The starting design is a 63-residue minibinder set against a PKD domain-containing protein from Nocardioides sp.

Target sequence: MLSAGLVATAMRRLEWRVPQLTVQPPGGATLVNLPTIVFAGGAQTQTLTTTLLTQAVTIEARPVSYAWDFGDGARLVTAKPGRPYPDLDVAHRYPRPGRFQVALATSFVGRFRAGDGPWRPIPGQLVLASTPQPLRVVEARPQLRGE

Starting binder: MTELEFYMQYLEDTMKKFPSEEEFRKNVESESNDPNGYINALRILYLIKKGEIPGGYEFVFTE

Backbone model:
């Protein structure tokens, strides 16, 4: 008997694509008080097929929330994956220089179907965490060469 | 886009939004605990990009 609980366990073991954290400016550095932009790439609904109890089971994972950790104590949860510059949809201004780790955890809700059967919800959520990205926050000062 | 291209594009867009030097300075001062350093860096990059002052500046980055 194919239960929603069995499918929930199986869903956690599948190799889902982890939404990618992107930070702007690129290259691992930003400026104090500049809006540092974050967004999730690859944050689309995903579908995988597996075999459970001799049945072909299609599992759909749909992203529903994005947890951002800016590494300086600031955290934010959004329903949207953010957008690249010039849209300041999800952004953080670091008030002090330092070295921080920026991280994204994306939460998904699931549904499944066996063969051509009806879609059924999967209880719980799947959370996929990006690899934290180091970010150096610096001050920029212009100087004439040779001074 | 590169890191420097991001800084220059952000500066350019901010100068369009606050086209007078007074409005630009007030906006940056309201958003920064070190407004003189921040304003000077952004303004000088903008003037160099526009060709209004000669190059010969380099940036010193501090953590």

All structures and outcomes here are computed, with no assay behind them.

The binder's first helix lays Phe6, Tyr7 and Tyr10 over a largely hydrophobic patch that includes target Pro25, Leu31, Leu34 and Tyr85. Its C-terminal strand pairs, backbone to backbone, with target Glu139, Arg141 and Gln143. This design is the first lead, and each round swaps binder residues in the current lead, which is replaced only when a variant improves on it.

Round 1 swaps Phe61, which rests against target Leu31, Val138 and Ala140, to Ile. For predicted binding, the swap is inconsequential. Ile61 retains only the Val138 contact, suggesting that a smaller hydrophobic side chain suffices.

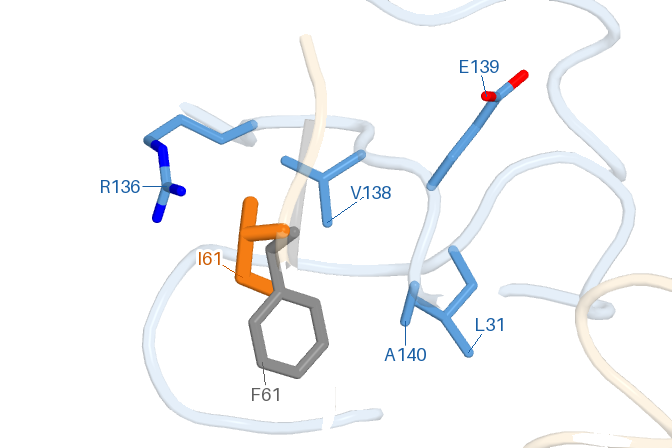
Phe61 (gray) to Ile (orange), with target Leu31, Val138 and Ala140 in blue. The close-ups each come from a single predicted structure, whose polar contacts are dashed; a bond that most other predictions lack is treated as absent in the text.

Round 2 swaps Thr2, which grazes target Pro26, to Trp. We would expect this variant to bind more weakly than the current lead. It cannot be placed reliably on the target, so no contacts explain the loss.

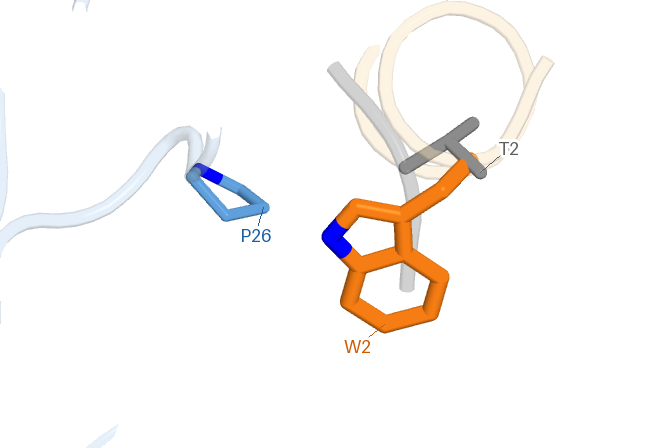
Thr2 to Trp, beside target Pro26.

Round 3 combines Phe6 to Leu, Asn40 to Lys and Phe59 to Leu. Phe6 touches target Gln24, Pro25, Leu34, Ile37 and Tyr85, and the other two meet target Pro142. With these swaps in place, the target is predicted to be engaged less well. The pose is uncertain; losing the well-surrounded Phe6 ring is a plausible cause, but is not tested alone.

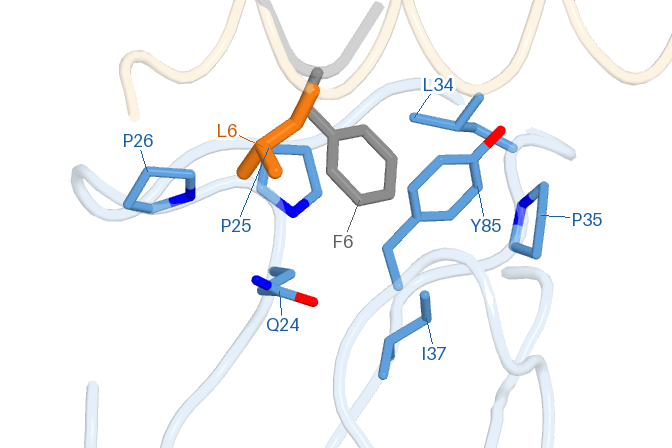
Phe6 to Leu, overlaid on the earlier pose, among target Pro25, Leu34, Ile37 and Tyr85.

Round 4 swaps Ala41, a third-helix residue that just brushes target Ala140 and Pro142, to Pro. The change greatly increases predicted affinity, and the variant becomes the current lead. Pro41 sits against a different stretch, target Leu31, Asn33 and Leu34. In the preceding binder loop, Asn36 gains a hydrogen bond to the target Pro95 backbone, and Tyr38 reaches target Val32 and Arg96. Binder Asp34 no longer lies near the like-charged target Glu139, although binder Glu31 loses its salt bridge to target Arg93. Proline probably helps both by offering a nonpolar ring and by restraining the backbone beside the loop.

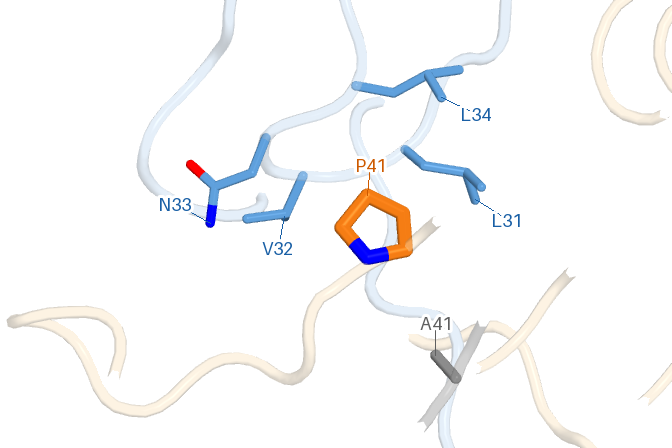
Ala41 to Pro, with target Leu31, Val32, Asn33 and Leu34.

Round 5 swaps Ile44, which contacts target Ala140, to Tyr. Modelled binding afterwards is much weaker. Tyr44 meets target Pro142 instead, while binder Asn36, Ile39 and Leu45 all lose contacts. The large ring may push this region out of position.

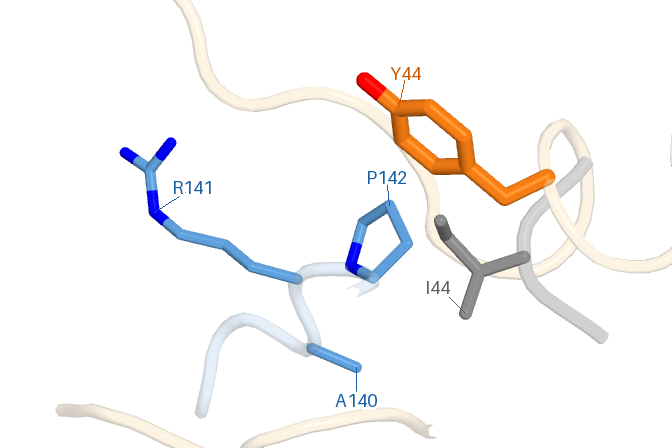
Ile44 to Tyr, near target Ala140, Arg141 and Pro142.

Round 6 swaps Glu63, salt-bridged to target Arg99 and Arg136, to Asp. This has a neutral influence on computed binding. The shorter acid keeps both bridges and also touches target Val138, so the chemistry changes little.

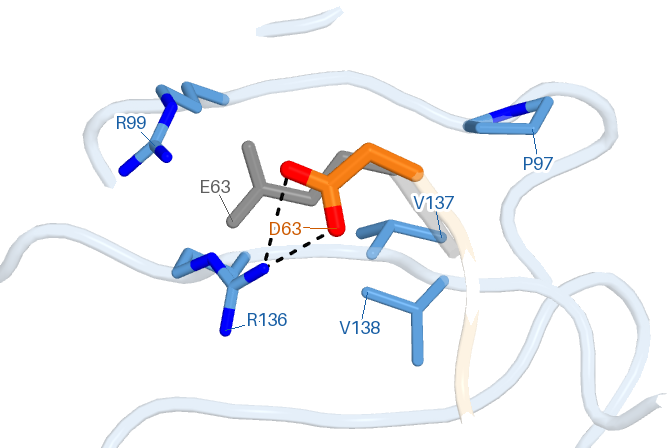
Glu63 to Asp, with target Arg99, Arg136 and Val138.

Round 7 combines Glu3 to Gln, Tyr38 to Arg and Pro41 to Lys. Glu3 touches target Pro25; Tyr38 lies against target Val32, Arg96, Pro97 and Glu139; and Pro41 covers target Leu31, Asn33 and Leu34. For predicted binding, the set is very harmful. Gln3 adds hydrogen bonds to the target backbone and Arg38 pairs with target Glu139, but Lys41 finds no lasting partner. The new polar contacts may fail to repay the lost proline packing, though no swap is isolated.

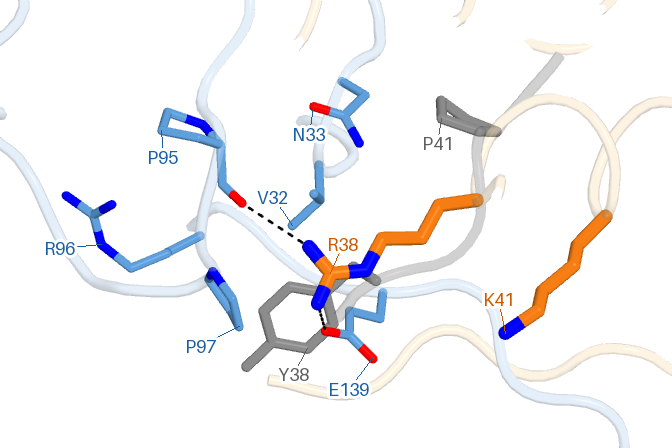
Tyr38 to Arg and Pro41 to Lys, near target Val32, Asn33, Pro95 and Glu139.

Round 8 swaps Phe59, which leans on target Pro142, to Tyr. We would expect binding on par with the current lead. Tyr59 shifts to target Gln143, and contacts gained by binder Ile44 may offset those lost by binder Gly56 and Tyr57.

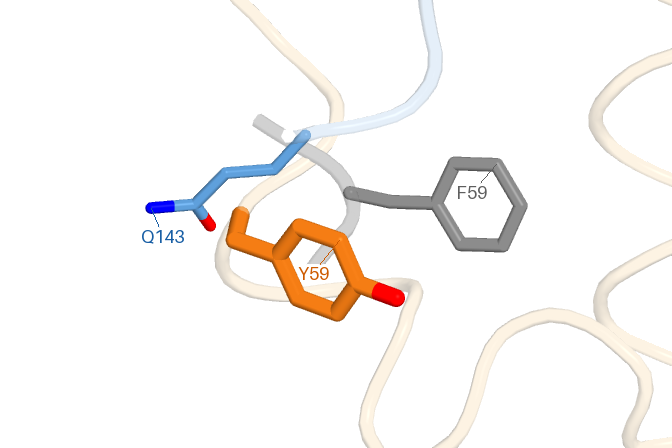
Phe59 to Tyr, beside target Gln143.

Round 9 swaps Glu63, the partner of target Arg99 and Arg136, to Trp. With Trp in place, the modelled binder engages the target about as well as the current lead does. Both salt bridges disappear and the ring only skims target Gln143, implying that these terminal charge pairs contribute little.

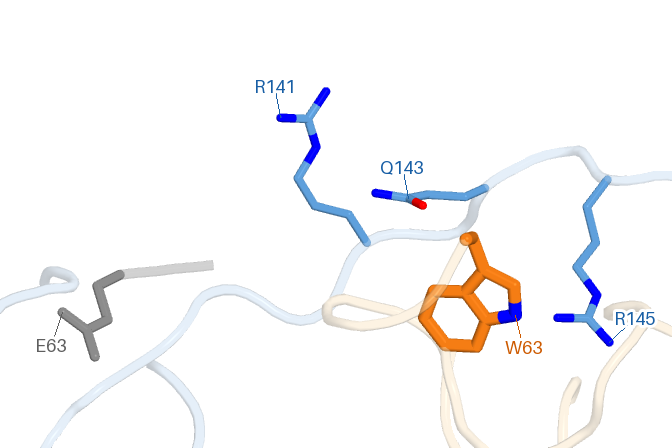
Glu63 to Trp, near target Arg141, Gln143 and Arg145.

Round 10 combines Ser32 to Glu, Pro41 to Thr and Phe59 to Tyr. Ser32 has no stable contact, Pro41 meets target Leu31, Asn33 and Leu34, and Phe59 meets target Pro142. The changes sharply decrease predicted affinity. Glu32 remains unengaged, Tyr59 makes only glancing contact, and Thr41 lies against target Arg141. Since Tyr59 alone is neutral, losing proline is the likeliest cause, although Glu32 may contribute.

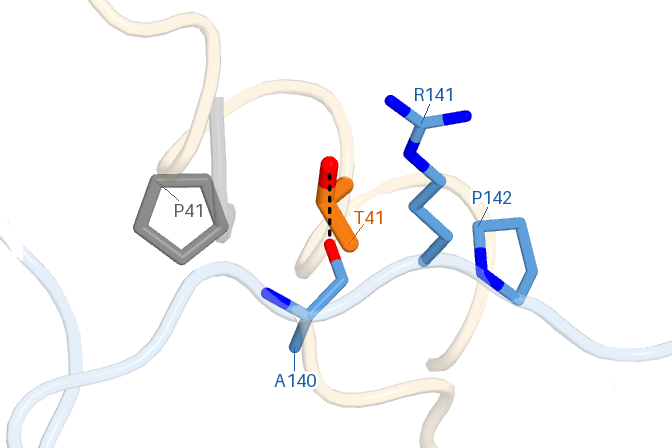
Pro41 to Thr, with target Ala140, Arg141 and Pro142.

Round 11 swaps Thr2, in faint contact with target Pro26, to Leu. Computed binding is then much weaker. Leu2 reaches target Ala29 and Thr30, but binder Glu3 loses target Pro25 and binder Phe6 loses target Ile37. A larger hydrophobic residue here may unseat the first helix, which would also fit the Trp result.

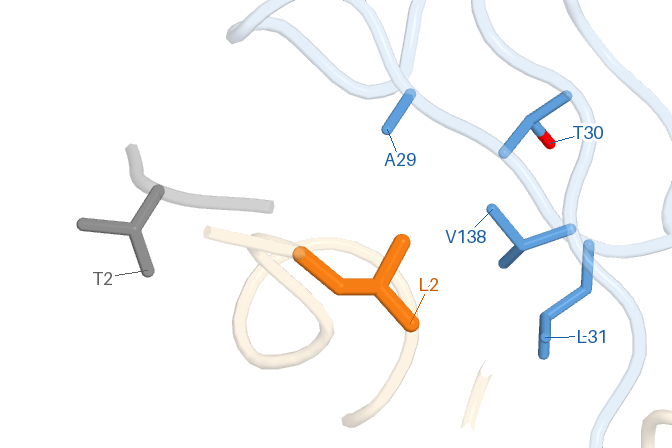
Thr2 to Leu, near target Ala29, Thr30 and Leu31.

Round 12 swaps Gln9, which lies against target Tyr85 and shares a backbone hydrogen bond with it, to Leu. The influence on predicted binding is neutral. Leu9 preserves both interactions, so the side-chain amide appears dispensable.

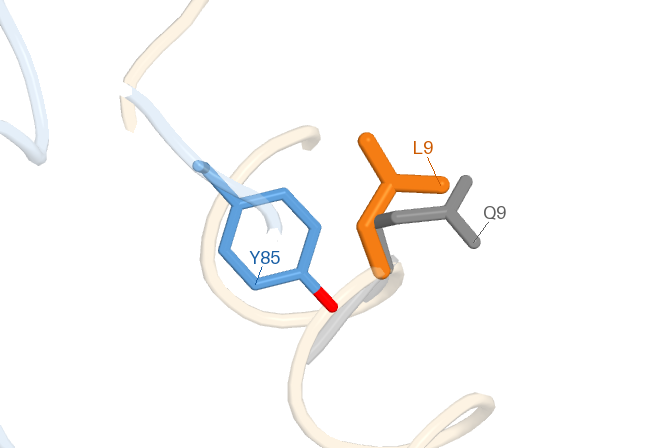
Gln9 to Leu, beside target Tyr85.

Round 13 swaps Glu58, which pairs with the backbone of target Gln143 and touches target Arg145, to Asp. For modelled binding, this is of little consequence. Asp58 forms a salt bridge with Arg145 but loses the backbone bond, perhaps an even trade.

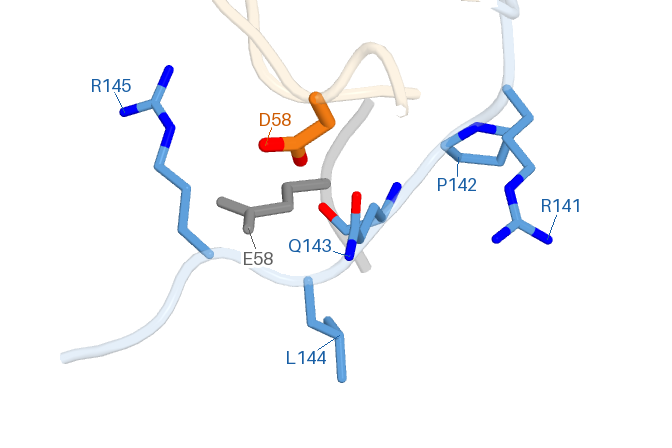
Glu58 to Asp, with target Gln143 and Arg145.

Round 14 combines Asn36 to Gln, Ile39 to Phe and Phe61 to Ser. Asn36 bonds to the target Pro95 backbone, Ile39 touches target Arg141, and Phe61 covers target Leu31, Val138 and Ala140. We would expect far weaker binding than the current lead's. No dependable pose emerges. Small, polar Ser61 may give up packing that Ile can still supply, but either loop swap could also be responsible.

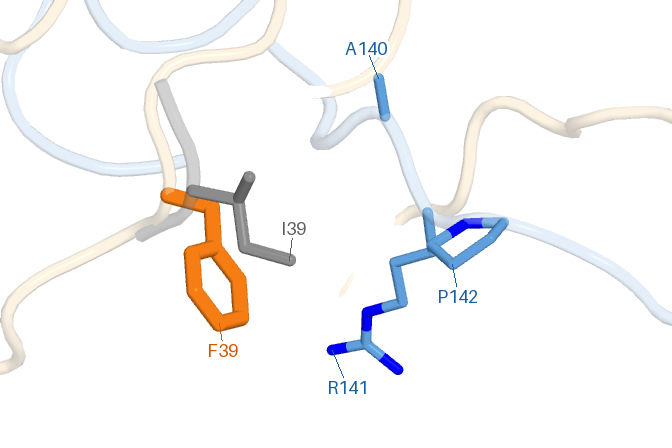
Ile39 to Phe, near target Ala140, Arg141 and Pro142.

Round 15 swaps Phe6, nestled among target Gln24, Pro25, Ile37 and Tyr85, to Met. With Met in place, predicted engagement of the target is far poorer. Met6 keeps three of those partners but exchanges Ile37 for target Pro26. The site seems to prefer a broad, rigid ring, consistent with the earlier variant carrying Leu6.

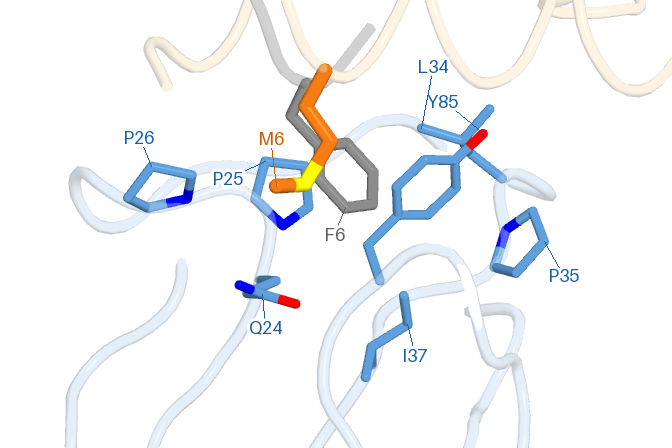
Phe6 to Met, among target Gln24, Pro25, Pro26, Ile37 and Tyr85.

Round 16 combines Glu3 to Met, Ser30 to Asp and Glu63 to Asp. Glu3 touches only target Pro25, Ser30 has no regular partner, and Glu63 bridges target Arg99 and Arg136. Together the changes increase predicted affinity, and all three join Pro41 in the current lead. Met3 spreads over target Pro25, Ala29, Thr30, Leu31 and Val138, while binder Tyr7 gains hydrogen bonds to target Thr30 and the target Pro35 backbone. Asp30 makes no lasting contact, and Asp63, neutral alone, keeps its bridges. Flexible, nonpolar Met3 probably suits this patch better than a charged glutamate, though its effect is not isolated.

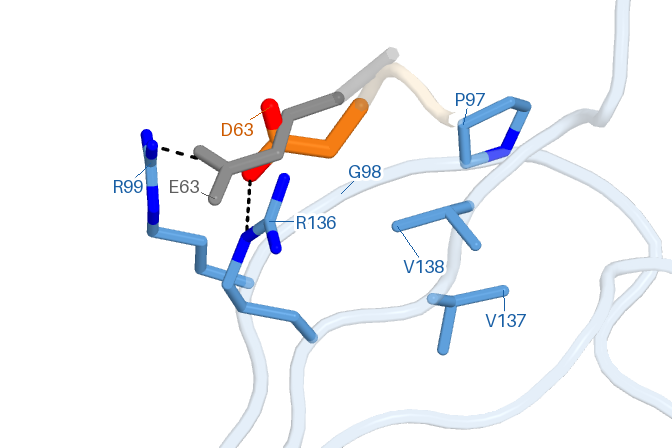
Glu63 to Asp, with target Arg99, Arg136 and Val138.

Round 17 combines Met3 to Glu, Tyr38 to Glu and Ile44 to Val. Met3 covers the patch just described, Tyr38 touches target Arg96, Pro97 and Glu139, and Ile44 touches target Ala140. Predicted binding afterwards is much weaker. Val44 keeps its contact, but Glu3 reaches only target Pro25, and Glu38 brings negative charge close to target Glu139. Lost packing and repulsion may both contribute.

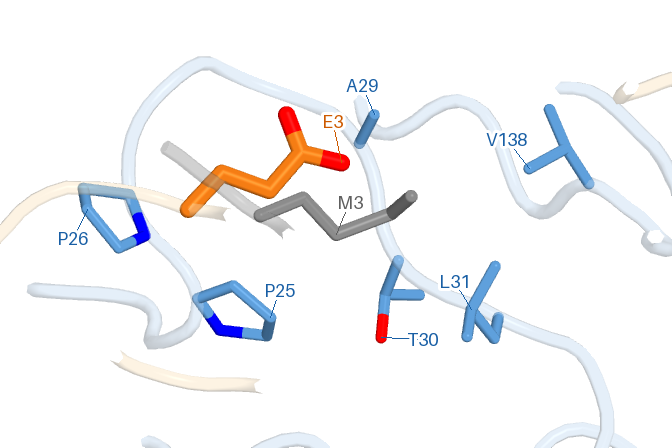
Met3 to Glu, among target Pro25, Ala29, Thr30, Leu31 and Val138.

The best design overall comes from round 16. It carries Glu3 to Met, Ser30 to Asp, Ala41 to Pro and Glu63 to Asp, has a confidently modelled interface, and is predicted to bind far better than the starting design.

Final binder: MTMLEFYMQYLEDTMKKFPSEEEFRKNVEDESNDPNGYINPLRILYLIKKGEIPGGYEFVFTD

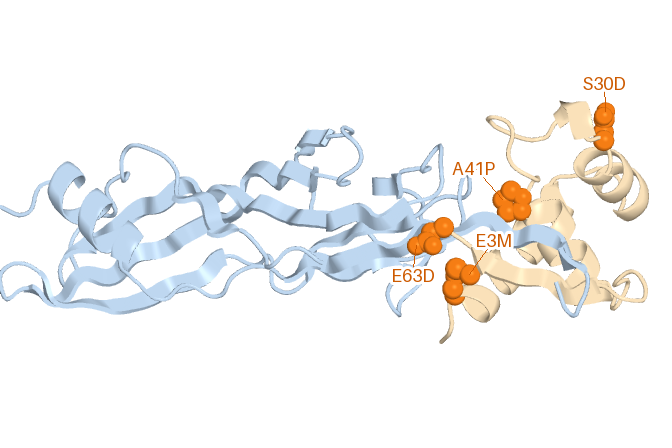
The final complex, with the target pale blue, the binder pale orange and side chains that differ from the start as orange spheres.

For this target, the predictions favor a binder that covers the hydrophobic surface around target Pro25, Leu31 and Leu34 while pairing a strand with target Glu139 through Arg145. On the binder, the clearest preferences are proline at 41, an aromatic ring at 6 and a compact aliphatic residue such as Ile at 44. Combined swaps suggest Met at 3, Tyr at 38 and a hydrophobic residue at 61, while Tyr7 and Tyr10 contact the target but are never varied. Positions 9, 58, 59 and 63 tolerate the single swaps tried, and salt bridges near the C-terminus appear to add little. The predictions disfavor large hydrophobic residues at 2, a bulky ring at 44 and, less certainly, charged or polar replacements at 38 and 41.